# Reading a Helical Interface: A Small Binder Against CasB

CasB is a protein of the CRISPR Cascade complex, which helps bacteria recognize foreign DNA. The target here was CasB from Acetobacteraceae, and the binder was a 71-residue miniprotein. The structures were modelled, and every gain or loss of binding below was likewise computed, never measured.

Target sequence (CasB): MSLSPDAAAAWWHDLQGGEGGRRGKDRAALARLRRCARVAEAMQEPAAFDLFHRCGGRSEEDLPKVALVAAVLSHARENSAPQWVARAIGPESPDKPESARMKPLRFRRLMEAETPDELLTGFRRLLALTGGKANIRDLAWALFFWSEKTRITWTYRYWDAEAPHATAKETAA

Starting binder sequence: MLTIEEAARRNFRRDYRMFADLERKFGIPGNFARDGRILIKALRGATDDPRDIAIYDATLRLIDAWEAANA

Structure prediction before any mutation:
């Protein structure tokens, strides 16, 4: 199975009604997903299974992660690419941590999430802090590939800090 | 409350309706036995409750019986 942030973004746009309102917004599917407090509830929603099929899902091992993505994205009301989600919730500068939409302690707790249900809770709260605005593809990517590498990347973006690869750019810029 | 068998039949009927609705709404050709198993196995893996596990195992048996009858 190929977990696909592009498929998740397309799925999300379709539920929002597609470009130009061509397909009316699927308010019932969104409402049902938004009411899910646990990933197991989201797994039982037809819209989550639609995403599972779009990702080429074939096994029970993949369904919880896809359902997590569906449940979290249902709380996003507006795509705000190209800004990274972590950058959008981070402080204006490293010396002004209080300016962050998501304060550093809460951000650290989010980075410590381990289970799908912890991720659902944490990212739902993140979306509440942004008023439902998020880079949909970035958010889907992070949830599909939640790893130590992803957490490190988000931490650099949150603080608006240079990643290790960025220091190498000194010879090119 | 419901017996394990009653809860399993309830799960089976709900899942059957869900996958019929999925095909109707999203145009995905249904394979109820395959997709139903995927769902029930995922739910079984998400719980440590022995009663839940017994219910899901009984639900899987109902799906198997349905497939055999409709093969």
């Amino acid at each position: 199975m190929s977990l696909s942030p592009d498929a998740a973004a397309a799925w999300w746009h379709d539920l929002q009604g597609g470009e130009g309102g061509r397909r009316g917004k699927d308010r019932a599917a969104l409402a049902r997903l938004r009411r899910c407090a646990r990933v197991a509830e989201a797994m039982q929603e037809p819209a989550a299974f639609d995403l599972f099929h779009r990702c080429g899902g074939r096994s029970e091992e993949d369904l919880p992660k896809v359902a997590l993505v569906a449940a979290v994205l249902s709380h996003a009301r507006e795509n705000s690419a190209p800004q990274w989600v972590a950058r959008a919730i981070g402080p204006e500068s490293p010396d002004k941590p209080e300016s962050a939409r998501m304060k550093p302690l809460r951000f650290r707790r989010l980075m410590e999430a381990e289970t799908p249900d912890e991720l659902l809770t944490g990212f739902r709260r993140l979306l509440a802090l942004t008023g439902g605005k998020a880079n949909i593809r970035d958010l889907a990517w992070a949830l599909f590939f939640w790893s130590e590498k992803t957490r490190i990347t988000w931490t650099y973006r949150y603080w608006d800090a240079e990643a290790p690869h960025a220091t190498a750019k000194e010879t090119a810029a | 409350m419901l017996t394990i068998e009653e809860a399993a039949r309830r799960n089976f009927r709900r899942d059957y309706r869900m996958f019929a609705d999925l095909e109707r709404k999203f145009g995905i050709p249904g394979n109820f036995a395959r997709d139903g198993r995927i769902l029930i196995k995922a739910l079984r893996g998400a719980t440590d409750d022995p009663r839940d596990i017994a219910i899901y195992d009984a639900t899987l048996r109902l799906i198997d019986a349905w497939e055999a009858a409709n093969a």

The site posed a mixed chemical problem. The target's Met43, Phe49, Phe52 and Leu63 offered greasy surface, with Pro46 and Pro64 nearby. Around them lay acids (Asp26, Glu45, Asp50, Glu60), bases (Arg54, Arg58) and the polar Gln44 and His53. A binder had to cover the oily parts while answering the charges.

The starting binder met this surface with two helices. From helix 1 came Met18, Phe19, Leu22, Lys25 and Phe26; from helix 2 came Asp35, Ile38, Leu39, Lys41, Ala42 and Leu43. Ile28 sat in the loop between them. Edits were tried in pairs, each pair on the baseline, meaning the best design so far.

## Design 1: I28L and L43F

Once I28L and L43F were made, the binder was predicted to grip the target more loosely than the baseline did, so the baseline stayed. In the loop, Ile28 had touched the target's Asp50 and His53; Leu28 kept only His53. On helix 2, Phe43 met the same Ala40, Met43 and Gln44 as Leu43 had. Phe is bulkier than Leu, which may have strained the fit, but the contacts do not settle it.

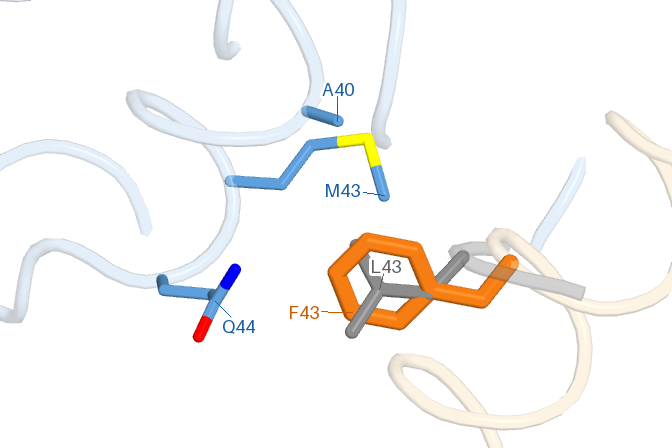
Close-up of L43F beside the target's Ala40, Met43 and Gln44, with the old side chain in gray, the new one in orange and target residues in blue. The close-ups each come from a single predicted structure, whose polar contacts are dashed; the text counts only contacts that most of the models share.

## Design 2: L39S and A42V

For the L39S and A42V variant, the predicted strength of binding shrank greatly, and the baseline stayed. Both residues sat on helix 2. Leu39 had covered the target's Met43, Gln44 and Phe49, while Ala42 had touched Met43, Glu60 and Leu63. The model gave no reliable placement for the variant, so its new contacts cannot be read. Small, polar Ser was probably a poor replacement for Leu against Met43 and Phe49.

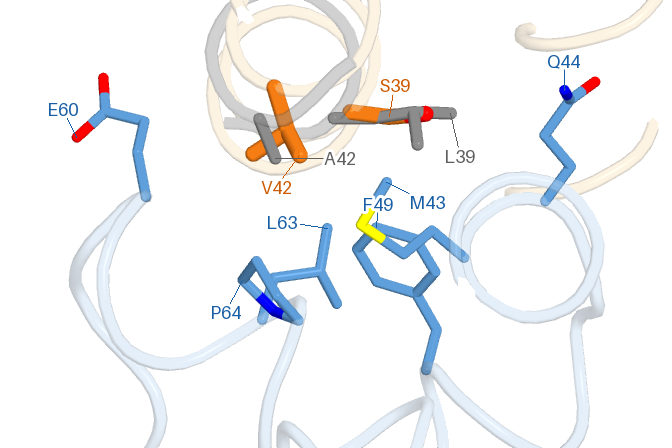
Close-up of L39S and A42V near the target's Met43, Gln44, Phe49, Glu60, Leu63 and Pro64.

## Design 3: F26K and I38W

In the F26K and I38W variant, the predicted interaction with the target was weakened, and neither edit was kept. On helix 1, Phe26 had lain against the target's Pro46, Ala47 and Asp50; Lys26 kept only Asp50 and came near the like-charged Arg54. On helix 2, Trp38 held all of Ile38's partners: Phe52, Arg58, Ser59 and Glu60. Met18 lost Gln44, Glu45 and Phe49. The loss of greasy contact along helix 1 may have contributed.

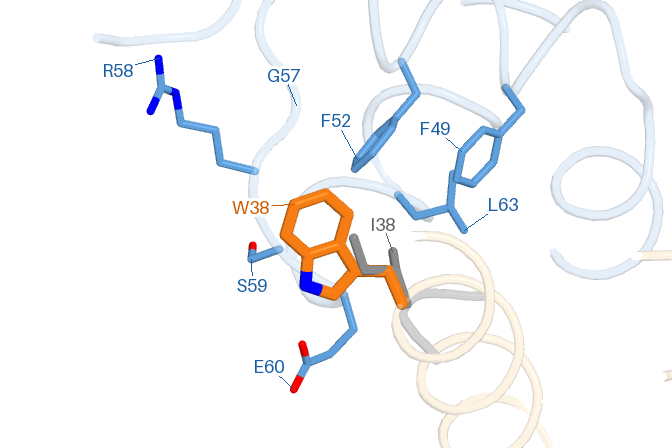
Close-up of I38W among the target's Phe49, Phe52, Gly57, Arg58, Ser59, Glu60 and Leu63.

## Design 4: M18V and L22I

For predicted binding to the target, M18V with L22I was severely harmful, and the baseline stood. On helix 1, Met18 had spanned the target's Gln44, Glu45, Pro46 and Phe49, but Val18 reached only Pro46. Ile22 kept Leu22's contact with Phe49, lost Asp50 and gained Pro46. Val is shorter than Met, which probably explains the narrower reach at position 18.

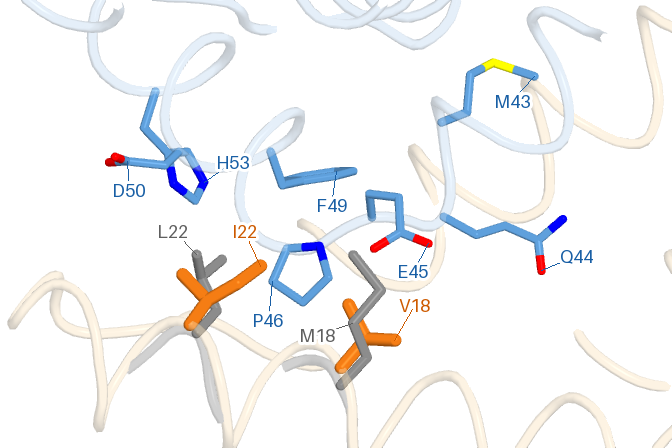
Close-up of M18V and L22I near the target's Met43, Gln44, Glu45, Pro46, Phe49, Asp50 and His53.

## Design 5: F26H and A42H

Computationally, the binder carrying F26H and A42H bound far less favorably than the baseline, which was retained. Phe26, on helix 1, had met the target's Pro46, Ala47 and Asp50. Ala42, on helix 2, had met Met43, Glu60 and Leu63. No dependable pose emerged for the two His residues, so their contacts are unknown. His is much larger than Ala, and crowding at position 42 is one plausible cause.

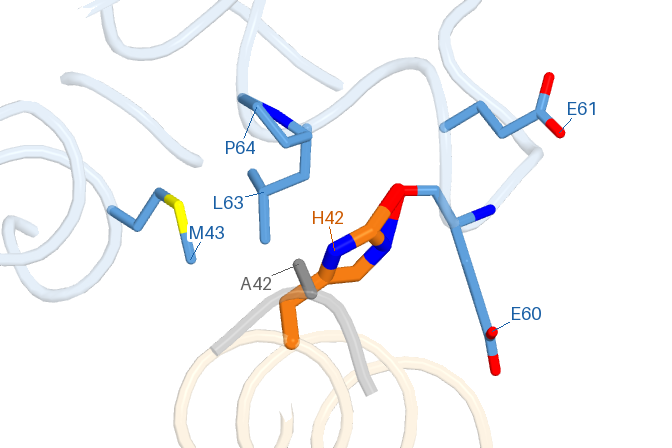
Close-up of A42H near the target's Met43, Glu60, Glu61, Leu63 and Pro64.

## Design 6: L22Q and L39I

With L22Q and L39I made in this binder, predicted binding to the target went down, and the baseline did not change. On helix 1, Gln22 still touched the target's Phe49 but lost Leu22's contact with Asp50. On helix 2, Ile39 kept Phe49 and gained Leu63, yet gave up Met43 and Gln44. Met18 also lost Glu45. Polar Gln was probably a weaker partner for Phe49 than Leu had been.

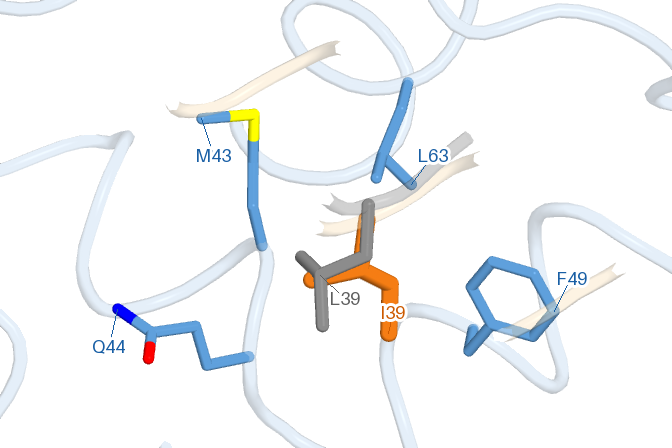
Close-up of L39I near the target's Met43, Gln44, Phe49 and Leu63.

## Design 7: F26A and A42P

Once F26A and A42P were made, the binder was predicted to grip the target about as tightly as the baseline did, and the baseline was left as it was. Ala26, on helix 1, had no steady contact in place of Phe26's with the target's Pro46, Ala47 and Asp50. Pro42, on helix 2, kept Met43 and Glu60 and exchanged Leu63 for Pro64. Met18 lost Gln44, Glu45 and Phe49, while the side chain of Arg34 gained a hydrogen bond to the backbone of the target's Arg58. These gains and losses may have roughly cancelled.

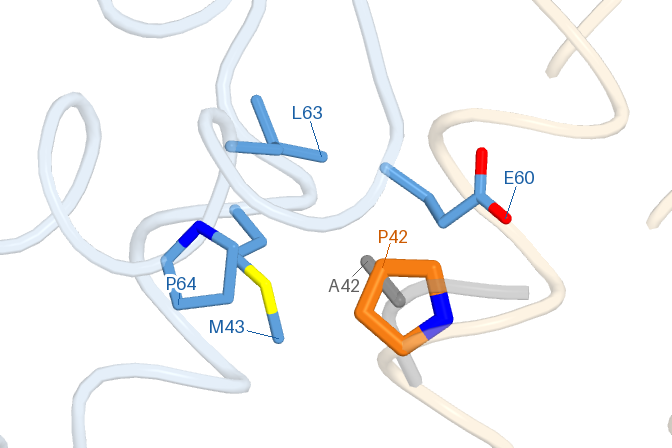
Close-up of A42P near the target's Met43, Glu60, Leu63 and Pro64.

## Design 8: K25Y and K41E

For the K25Y and K41E variant, the predicted strength of binding shrank greatly, leaving the baseline in place. On helix 1, Lys25 had formed a salt bridge with the target's Asp26; on helix 2, Lys41 had rested against Glu60. The variant's pose was too uncertain to interpret. Still, Tyr cannot replace Lys's positive charge, and Glu41 would bring a negative charge toward an acidic neighbor, so lost charge pairing is a likely factor.

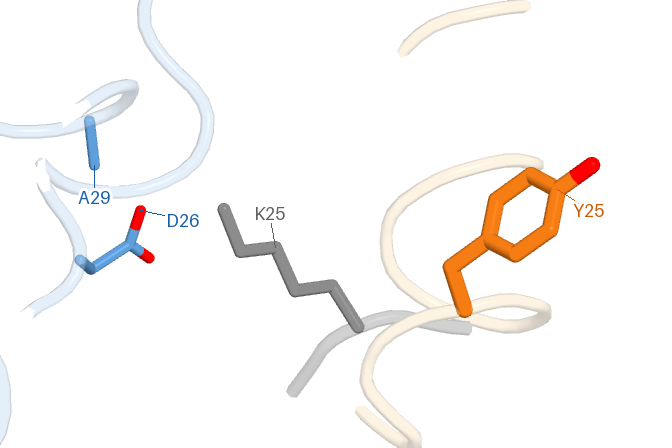
Close-up of K25Y, laid onto the earlier design's pose, near the target's Asp26 and Ala29.

## Design 9: D35E and A42S

In the D35E and A42S variant, the predicted interaction with the target was markedly weakened, and the baseline remained. Both edits fell on helix 2. Glu35 kept Asp35's contact with the target's Phe49 but lost its hydrogen bond to His53. Ser42 kept Leu63, lost Met43 and formed a side-chain hydrogen bond to the backbone of Glu60. Ile38 lost its contact with Glu60. Glu has the same charge as Asp but is longer, so the misfit at 35 may be one of size.

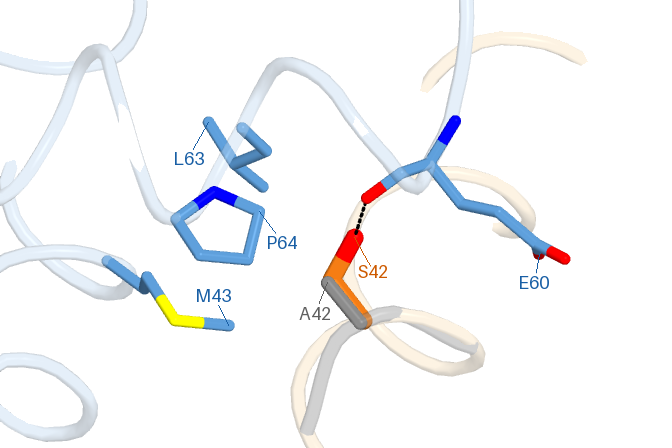
Close-up of A42S near the target's Met43, Glu60, Leu63 and Pro64.

## Design 10: D15Y and L43M

For predicted binding to the target, D15Y with L43M was beneficial, and the pair became the new baseline. On helix 1, Asp15 had made no steady contact; Tyr15 both packed against the target's Gln44 and hydrogen-bonded to it. On helix 2, Met43 of the binder kept Leu43's partners: Ala40, Met43 and Gln44 of the target. The new contacts from Tyr15 probably helped, though the edits were never separated.

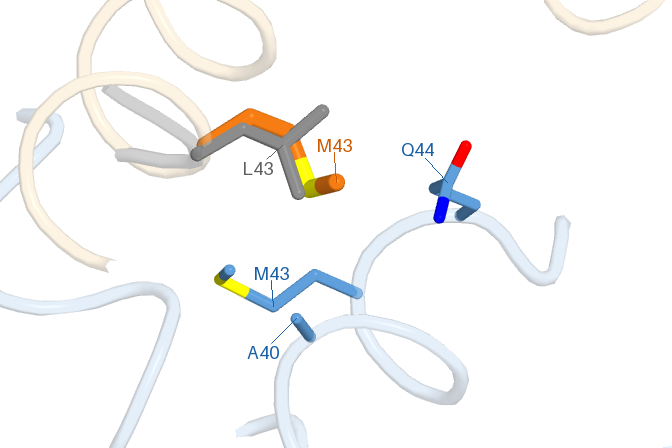
Close-up of L43M near the target's Ala40, Met43 and Gln44.

## Design 11: E23Y and F26K

Computationally, the binder carrying E23Y and F26K bound favorably compared with the baseline, and both edits were carried forward. On helix 1, Glu23 had made no steady contact, and Tyr23 only grazed the target's His53. Lys26 gave up Pro46 and Ala47 but formed a salt bridge with Asp50, despite lying near Arg54. Asp35 gained packing on His53, while Leu22 lost Phe49 and Asp50, and Ile28 lost Asp50. The new pairing of opposite charges at Asp50 is a reasonable, unproven explanation.

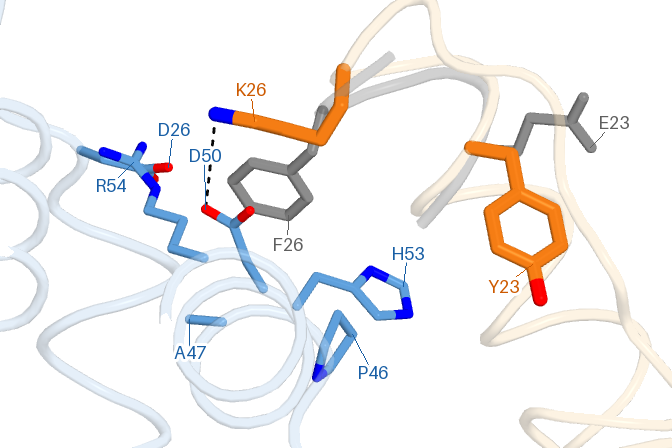
Close-up of E23Y and F26K near the target's Asp26, Pro46, Ala47, Asp50, His53 and Arg54.

## Design 12: F19Y and Y23F

With F19Y and Y23F made in this binder, predicted binding to the target went down sharply, and the baseline held. Both positions lay on helix 1. Tyr19 lost Phe19's contact with the target's Phe49, and Phe23 lost the slight touch on His53. Elsewhere, Tyr15 lost both its packing on Gln44 and its hydrogen bond to it, and Asp35 lost its packing on His53. The added polar hydroxyl at 19 may have suited Phe49 poorly.

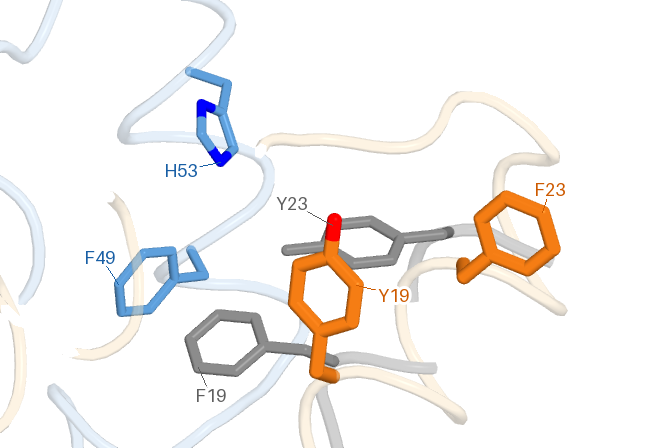
Close-up of F19Y and Y23F near the target's Phe49 and His53.

## Design 13: D35E and A42E

Once D35E and A42E were made, the binder was predicted to grip the target far more loosely than the baseline did, so neither was adopted. On helix 2, Asp35 had packed on the target's Phe49 and His53 and hydrogen-bonded to His53; Ala42 had touched Met43 and Leu63. The variant had no trustworthy pose. Glu42 would place a charge beside greasy Met43 and Leu63, a probable liability.

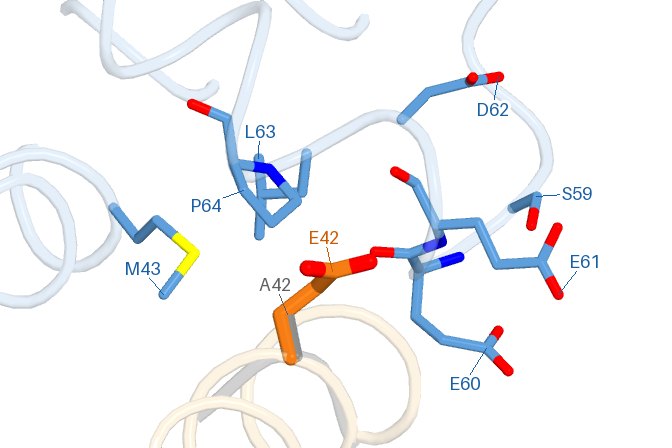
Close-up of A42E, laid onto the earlier design's pose, near the target's Met43, Ser59, Glu60, Glu61, Asp62, Leu63 and Pro64.

## Design 14: D35T and L39M

For the D35T and L39M variant, the predicted strength of binding shrank greatly, and the baseline was kept. On helix 2, Thr35 held the target's Phe49 but lost His53 entirely. Met39 kept Gln44 and gained Phe49 and Leu63, but lost Met43. On helix 1, Leu22 lost Pro46, Lys25 lost its salt bridge with Asp26, and Lys26 lost its packing on Asp50; Ile28 regained His53. Replacing charged Asp35 with neutral Thr may have weakened the hold on His53.

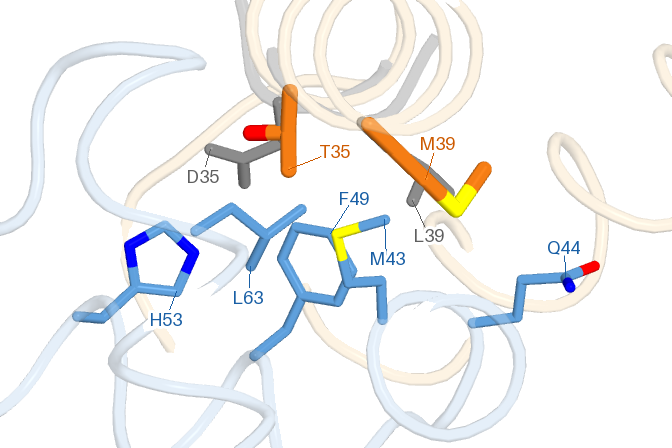
Close-up of D35T and L39M near the target's Met43, Gln44, Phe49, His53 and Leu63.

## Design 15: L22F and D35N

In the L22F and D35N variant, the predicted interaction with the target was weakened, and the baseline was unchanged. On helix 1, Phe22 left the target's Pro46 for Asp50 and His53. On helix 2, Asn35 kept Phe49 but lost His53, while Leu39 gained Phe49. Met18 lost Gln44, Lys25 lost its salt bridge with Asp26, and Lys26 lost its packing on Asp50. Asn is close to Asp in size but neutral, so the missing charge may have mattered.

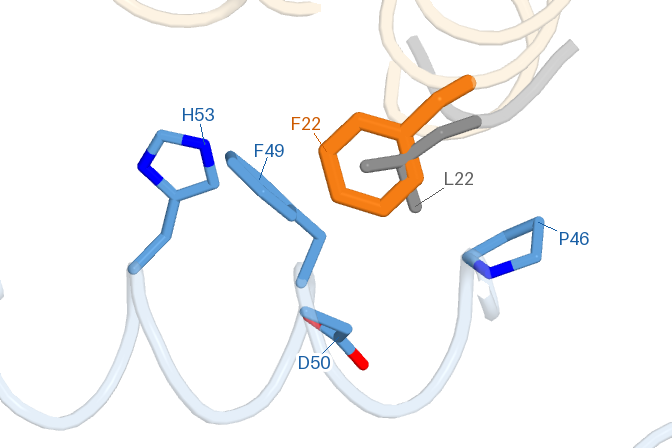
Close-up of L22F near the target's Pro46, Phe49, Asp50 and His53.

## The Best Design

The best design was the one carrying D15Y, L43M, E23Y and F26K, predicted to bind far better than the starting binder.

Final binder sequence: MLTIEEAARRNFRRYYRMFADLYRKKGIPGNFARDGRILIKAMRGATDDPRDIAIYDATLRLIDAWEAANA

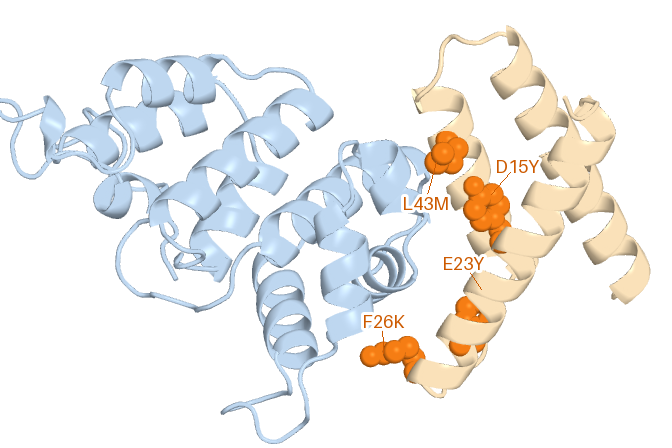
The whole final complex, with the target in pale blue, the binder in pale orange and the side chains that differ from the start as orange spheres.

## What This Target Wants from a Binder

The predictions favored a greasy core ringed by well-placed charge. On helix 1, Met18 and Phe19 covered Phe49, and Met18 and Leu22 reached Pro46. Every replacement tried at these three positions belonged to a losing pair, so long or aromatic nonpolar side chains looked the safest choice. On helix 2, Leu39 faced Met43 and Gln44, and Ser, Ile and Met there all came in losing pairs. Ile38 covered Phe52 and Leu63; its one replacement, Trp, also came in a losing pair.

Charge had to suit its neighbors. Lys25 faced Asp26, and Lys41 lay against Glu60; both were best left positive, though they were changed only together. Lys26 could pair with Asp50, but F26K appeared in one weaker and one stronger design, so its value seemed to depend on its surroundings. Asp35 served His53, and pairs that put Glu, Thr or Asn there all lost ground.

Position 42 favored small Ala: pairs with Val, His, Ser or Glu fell far behind, and only Pro, alongside F26A, held level. At the edge, Tyr15 toward Gln44 and Met43 toward Ala40 and Met43 were favored as a pair. The things to avoid were polar groups against Phe49, bulk or charge at position 42, and acids facing Glu60. Because all edits came in pairs, these remain predicted tendencies, not proven rules for single residues.